Mutations at the interface of a minibinder and a cytochrome c domain protein

The target was a cytochrome c domain-containing protein from Arcobacteraceae.

Target sequence: MKNYLIPIGLLVLGITIYSFDFNKDKVDGRWYSKEQVSLGKEVFLKNCASCHGEKAEKTVEWRKTLADGSYPPPPLNDKAHAWHHPKWQLMQIIDNGGAAYGGKMPGFKDTLTNTEKEATIAYFQTFWGDEFYNLWKDKRKGLEDKK

Starting minibinder sequence: QAPSPEEVFLLLDSMSKEKKKAAAKKLSKDNPIMKKAVKKAKNADDYSYFIERMADSDENKYEELKKAA

Predicted structure:
């Protein structure tokens, strides 16, 4: 019965080779960690991407109102206005949805945790170039709490 | 011509809360959804949100915003 002797060296080597850098270190000096980006990607693809695109790029006609006068989902990358809004306002929009802002986005207050919502922001901010991220952080006071 | 988001940001950054509120009310007059949303808003960041969305969709509103700033 030789089937019970799995080479420990191969198992250890495989674990070592496939150990990934999933840790809490900050990404590129930004507020978020690799762990938050990984969680955020999962949550964003499940809950947000159908409207905002998998890379936060939708919708193409985001400047035009819909027939009823409401606004379509805007890009959450750095091509539209997402970087104008501090993190607290982004969280509030995710919580309450788009009705208060002239849109039709559902609210996620009761379906996502604060950790998950914050992680989605981390994920779509990975599509912000450093120029716009730093304008958001410094000029818009992106990380300051609501007054 | 549609303004860039950076151009809209710079105009809004120069405006007081009171100017933002007045601009948001003026620009939203012809859109019942936005008029209702602007009426409920209480802070400069929400007024900025409404102004930028409206200025993106209407060249005349962007020109009006430039005069208000």
């Amino acid at each position: 019965m030789k089937n019970y002797l799995i080479p420990i060296g191969l198992l250890v080597l495989g674990i070592t080779i496939y150990s990934f850098d999933f840790n809490k270190d900050k990404v590129d000096g930004r507020w978020y960690s690799k762990e938050q980006v990984s969680l955020g990607k999962e949550v964003f693809l499940k809950n947000c991407a159908s409207c905002h695109g998998e890379k936060a790029e939708k919708t193409v006609e985001w400047r035009k109102t819909l027939a009823d006068g409401s606004y379509p989902p805007p890009p959450l990358n750095d091509k539209a206005h997402a970087w104008h809004h501090p993190k607290w306002q982004l969280m509030q929009i995710i919580d309450n949805g788009g009705a208060a802002y002239g849109g039709k986005m559902p609210g996620f207050k009761d379906t996502l945790t604060n950790t998950e919502k914050e992680a989605t922001i981390a994920y779509f901010q990975t599509f912000w170039g450093d120029e716009f991220y730093n304008l958001w952080k410094d000029k818009r006071k992106g990380l300051e709490d609501k007054k | 011509q549609a303004p860039s988001p950076e151009e809209v940001f710079l105009l809004l950054d120069s405006m007081s809360k009171e100017k933002k509120k007045a601009a948001a009310k003026k620009l939203s007059k012809d859109n019942p959804i936005m008029k209702k949303a602007v009426k409920k808003a209480k802070n400069a960041d929400d007024y900025s949100y409404f102004i930028e969305r409206m200025a993106d969709s209407d060249e005349n509103k962007y020109e009006e915003l430039k005069k208000a700033a």

All structures and binding changes described here were predicted by a model, not measured.

Round 1 tested A37->L in binder helix 3, and the variant was predicted to bind worse than the starting design, which served as the baseline. Alanine had only grazed target A100 and G102. The variant could not be placed reliably on the target, so a lack of room for leucine was only a possible explanation.

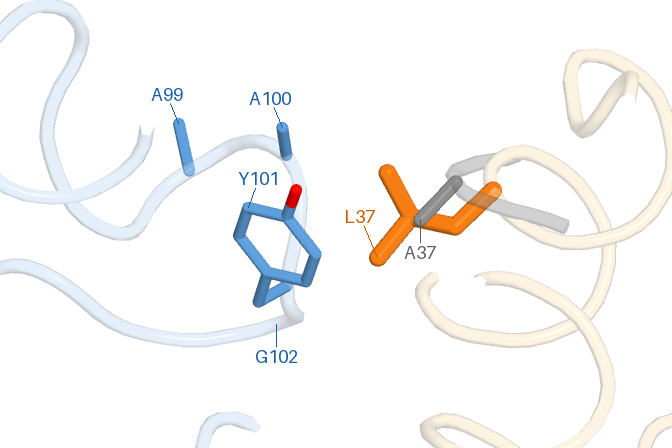
A37->L near target A100 and G102, with the old side chain in gray, the new one in orange and target residues in blue. In every panel, a dashed line is a polar contact in that particular model; the text counts only contacts that most of the models share.

Round 2 combined F9->H/D56->R, in helices 1 and 4, and predicted binding was far worse. Binder F9 had rested against target W83, H84, K139 and R140, while binder D56 had formed a salt bridge with target R63. No dependable pose emerged. Histidine may have been too polar, and arginine may have repelled R63, but the effects could not be separated.

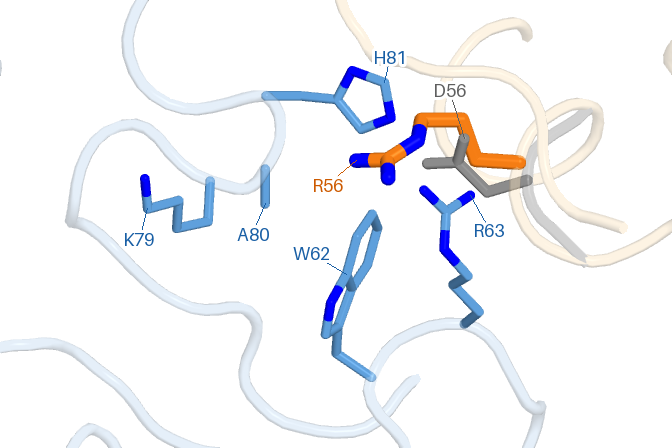
D56->R laid onto the baseline pose, beside target W62, R63 and H81.

In round 3, F9->L/R53->I was predicted to bind about as well as the baseline, which stayed in place. Leucine retained target W83, H84 and R140, though not K139. In helix 4, isoleucine gave up the hydrogen bonds to target W62 and Y71 but still lay against the Y71 ring. Hydrophobic packing apparently sufficed at both positions in this combination.

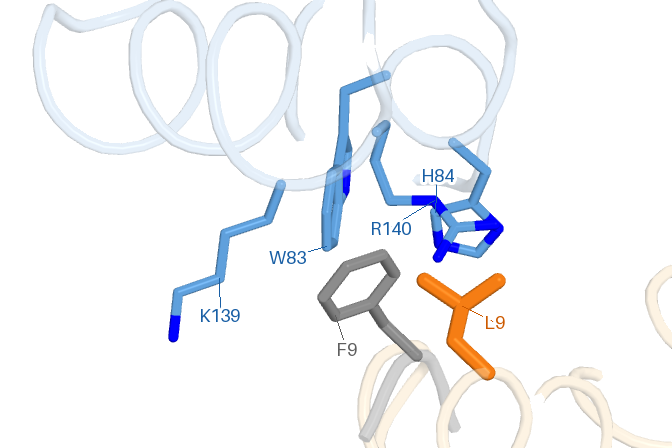
F9->L among target W83, H84, K139 and R140.

Round 4 made the mutation I33->V in helix 3, which was predicted to worsen binding. Isoleucine had fitted against target loop residues D68, G69, S70 and G102. Valine, one carbon smaller, no longer reached D68, suggesting that the fuller side chain covered these loops better.

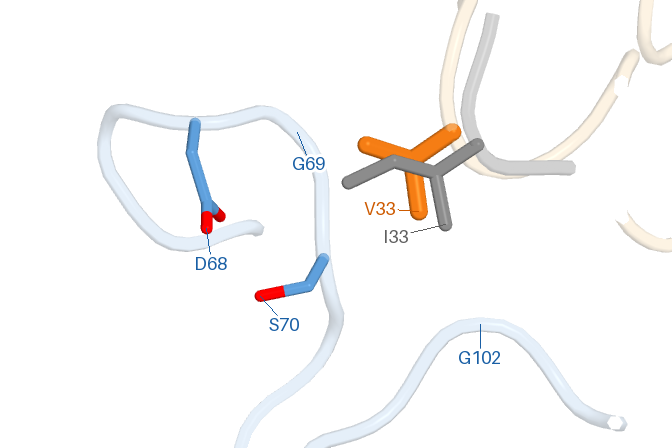
I33->V beside target D68, G69, S70 and G102.

Round 5 introduced A2->R/D13->E, which left predicted binding essentially unchanged and was not kept. In the binder's N-terminal loop, arginine touched target R63 as alanine had, but brought like charges together. In helix 1, glutamate just brushed target K139 and R140, where aspartate had made no lasting contact.

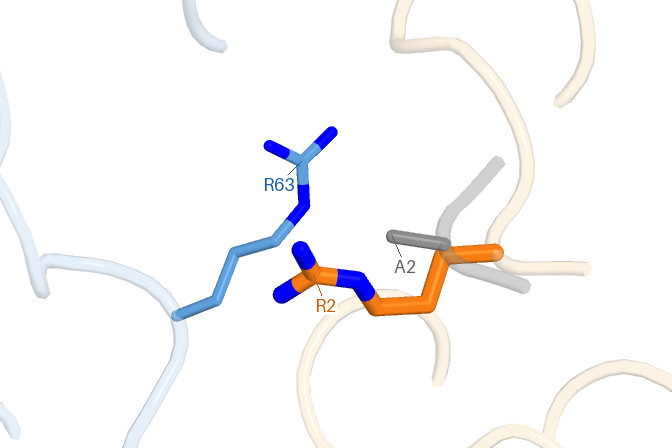
A2->R next to target R63.

In round 6, P5->I in helix 1 was predicted to bind worse. Proline had sat against target A80 and H81, with its backbone hydrogen-bonded to H84. Isoleucine touched target W62 and A80 instead, and both the H84 bond and the backbone bond from binder P3 to target R63 disappeared. The branched side chain probably displaced the start of the helix.

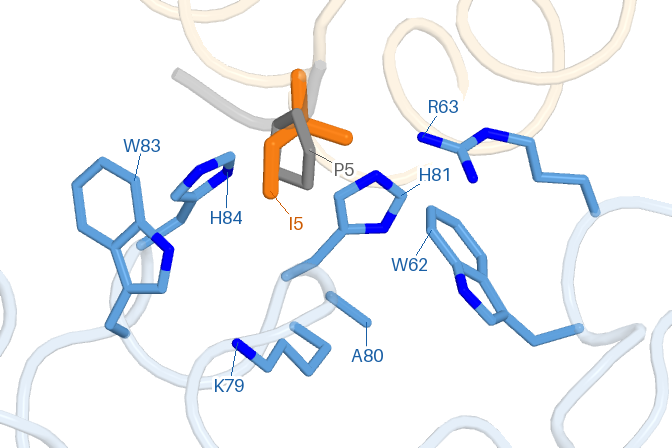
P5->I with target W62, R63, A80, H81 and H84.

Round 7 paired N31->Q/E52->Q, and the prediction was for worse binding. Binder loop residue N31 had hydrogen-bonded to the backbone of target G69. The longer glutamine bonded to target Y71 instead, and nearby binder I33 lost target D68 and G69. In helix 4, Q52 kept the glutamate's hydrogen bond to target H84 but not the one to H85. Either mutation could have been responsible.

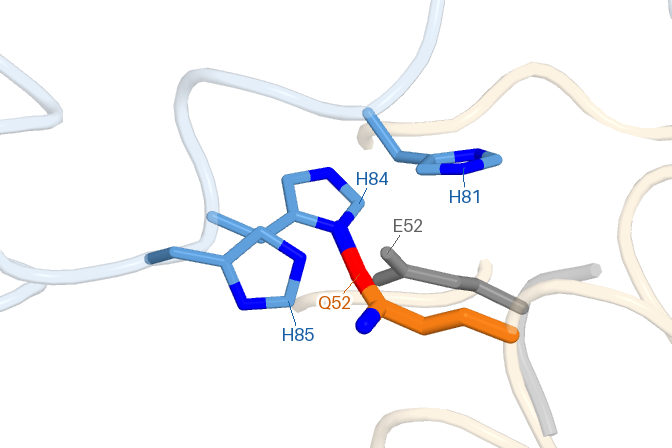
E52->Q beside target H81, H84 and H85.

Round 8 tested F9->A, which was predicted to bind worse. Alanine touched only target H84, leaving W83, K139 and R140 without the ring's packing. A new salt bridge from binder D13 to target R140 did not make up the difference. Together with round 3, this suggested that position 9 needed hydrophobic bulk, though not necessarily an aromatic ring.

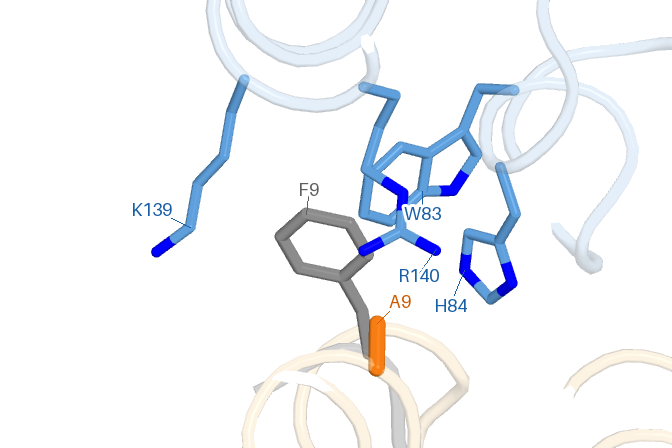
F9->A among target W83, H84, K139 and R140.

With D56->E in round 9, predicted binding was worse. Glutamate preserved the packing against target W62 and H81 and the hydrogen bond to H81, but a backbone hydrogen bond replaced the salt bridge to R63. The longer side chain may have held a charge against these rings without a partner to offset it.

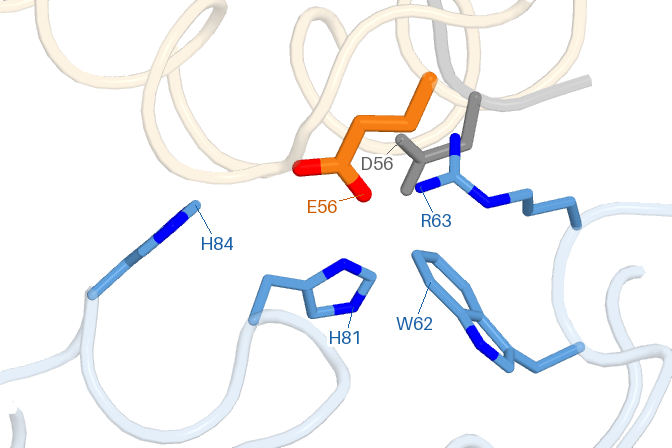
D56->E with target W62, R63 and H81.

Round 10 introduced P5->S/E52->S, which was predicted to bind far better and became the baseline. Unlike proline, serine could offer a hydroxyl group: binder S5 hydrogen-bonded to target W83, H84 and the backbone of A80, while keeping its own backbone bond to H84. Binder S52 lost the glutamate's bond to target H85 but kept that to H84 and nestled against H81 and H84.

Elsewhere, binder V8 reached target H84 and binder A37 reached target Y101, although binder P3 lost its bond to target R63. Small polar side chains plausibly let both helices settle closer to the histidine-rich surface, but neither serine was tested alone.

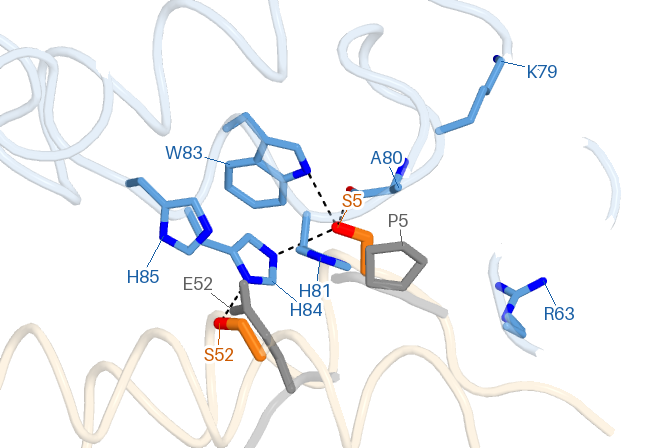
P5->S/E52->S around target A80, H81, W83, H84 and H85.

In round 11, D56->L was predicted to bind better and was carried forward. In the new baseline, the aspartate already lacked its salt bridge to target R63. Leucine gave up the hydrogen bond to target H81 but kept the packing against W62 and H81, while binder S57 gained contacts with target R63 and Y71. Unlike the glutamate of round 9, leucine could cover these rings without burying a charge, a likely reason for the gain.

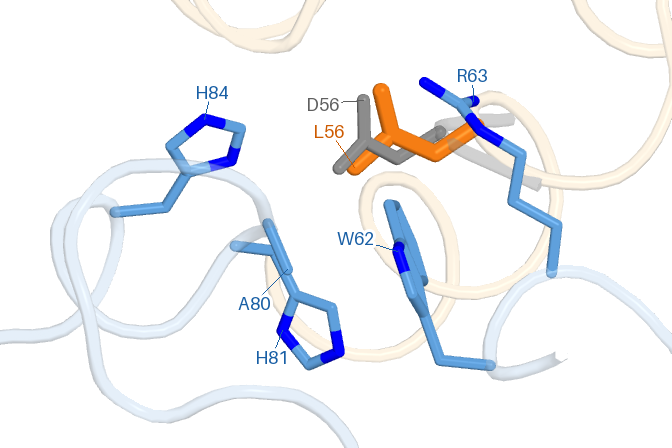
D56->L beside target W62, R63 and H81.

Round 12 tested D45->T/D46->L in helix 4, and the variant was predicted to bind far worse. Threonine still hydrogen-bonded to target Q89 but lost the salt bridge to R140 and the packing against W88. Leucine touched target A100 and Y101 but could not replace the aspartate's hydrogen bond to Y101. At least one of these carboxylates therefore seemed important.

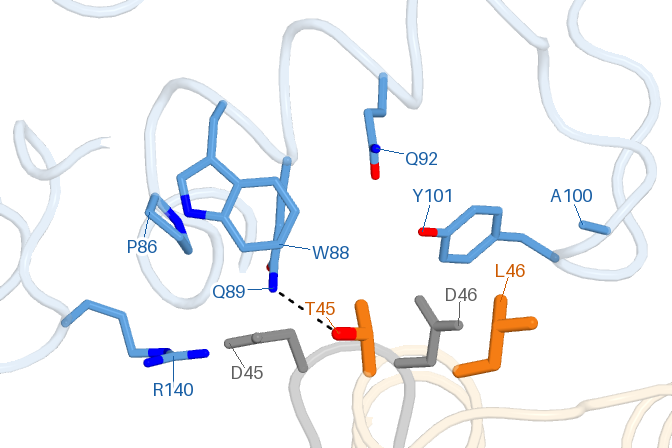
D45->T/D46->L with target W88, Q89, A100, Y101 and R140.

For I33->R/Y49->L in round 13, predicted binding was far worse. Arginine formed a salt bridge with target D68 but abandoned the isoleucine's contacts with G69 and G102. In helix 4, leucine kept target H85, I93 and Y101 but traded H81 for Q89, and binder D46 lost its hold on target Y101. The new charge pair apparently could not offset the disturbed packing, whichever mutation mattered more.

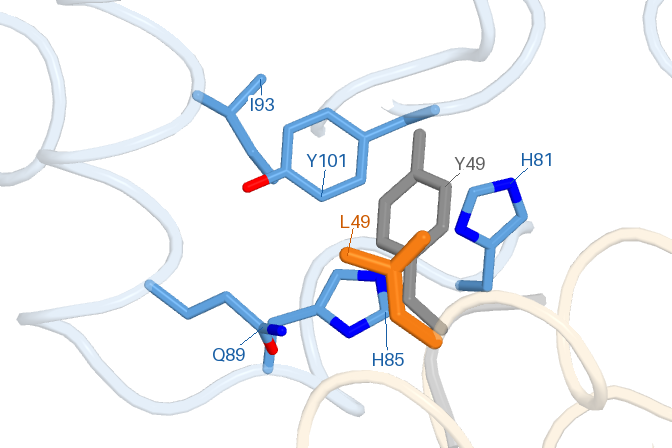
Y49->L among target H81, H85, Q89, I93 and Y101.

Round 14 made the mutation F50->L in helix 4, which was predicted to worsen binding. Both side chains lay against target Y101, so the direct contacts did not explain the result. Losses elsewhere, including the packing of binder S52 against target H81, hinted at a shift of the helix.

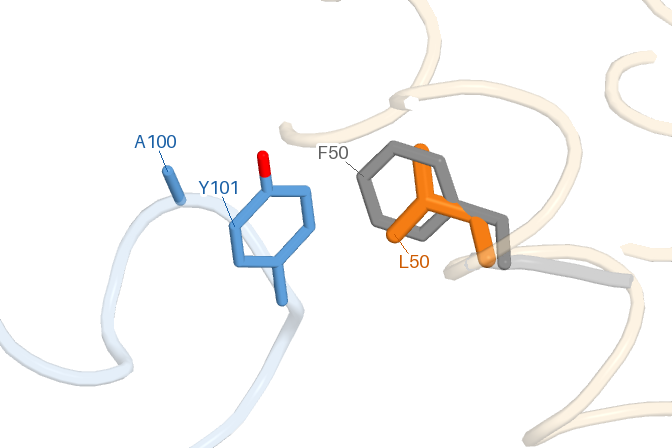
F50->L near target A100 and Y101.

In round 15, N31->Q/R53->M was predicted to bind far worse. Methionine stayed against target Y71 and H81 but lost the arginine's packing and hydrogen bond with W62. Glutamine again exchanged target G69 for Y71. Its presence in round 7, and the tolerance of isoleucine at binder position 53 in round 3, cast suspicion on Q31, although no variant isolated it.

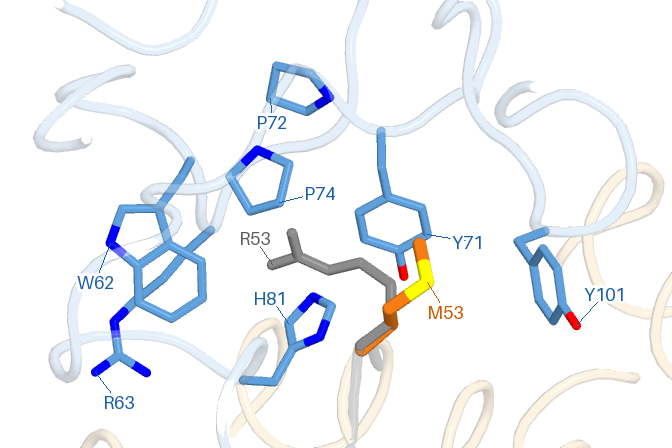
R53->M with target W62, Y71 and H81.

Round 16 combined A2->L/E6->K, which was predicted to bind better and became the baseline. In helix 1, binder E6 had placed a negative charge near target E131, and lysine turned that pairing into a salt bridge. Leucine leaned against target R63, which alanine had scarcely reached in the preceding baseline. The charge reversal offered a natural explanation, but the added packing may also have contributed.

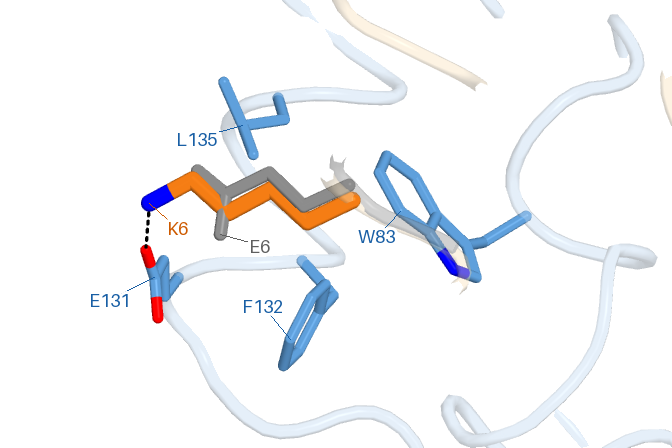
E6->K beside target W83, E131, F132 and L135.

Round 17 introduced Y49->E/S52->Y, and predicted binding was far worse. Glutamate hydrogen-bonded to target H85 but lost the ring's contacts with H81 and I93. Binder Y52 kept the serine's bond to target H84, yet binder S5 lost its backbone bond to that histidine and binder V8 no longer touched it. Lost packing at position 49, crowding at position 52 or both could have accounted for the result.

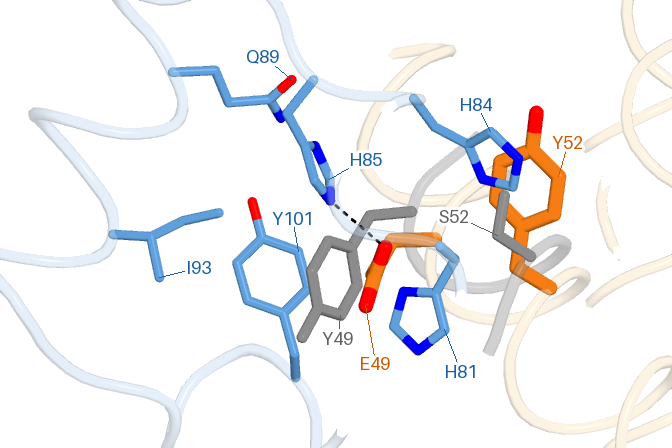
Y49->E/S52->Y among target H81, H84, H85, I93 and Y101.

The best design overall was that of round 16, which carried A2->L/P5->S/E6->K/E52->S/D56->L and was predicted, with a confidently modelled interface, to bind far better than the start.

Final sequence: QLPSSKEVFLLLDSMSKEKKKAAAKKLSKDNPIMKKAVKKAKNADDYSYFISRMALSDENKYEELKKAA

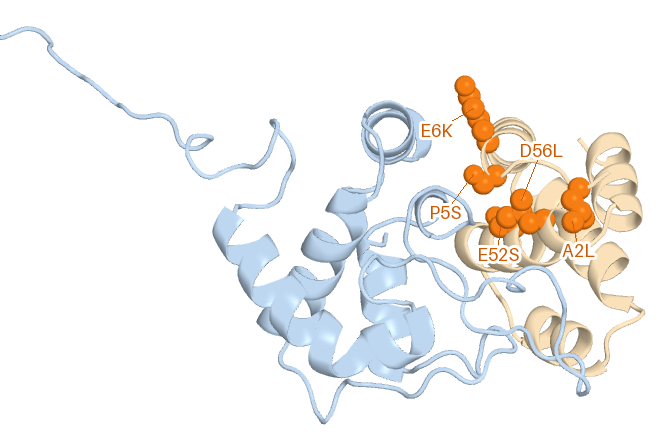
The whole final complex, with the target in pale blue, the binder in pale orange and the side chains that differ from the start as orange spheres.

Against this target, the predictions favored a binder whose helices 1 and 4 met the surface around target H81, W83 and H84 with small hydrogen-bonding side chains, namely the serines tested together at binder positions 5 and 52. Around them, they favored hydrophobic or aromatic bulk at binder positions 9, 33, 50 and 56, and probably 49. With the less certain support of paired mutations, they also favored binder L2 against target R63, K6 opposite target E131, N31 bonded to target G69, and D45 and D46 facing target R140 and Y101.

The predictions argued against leucine at binder position 37, isoleucine at 5, glutamate at 56, and trimming F9 to alanine, I33 to valine or F50 to leucine. Combinations that lengthened binder N31, removed the D45 and D46 carboxylates or replaced Y49 were also expected to weaken binding.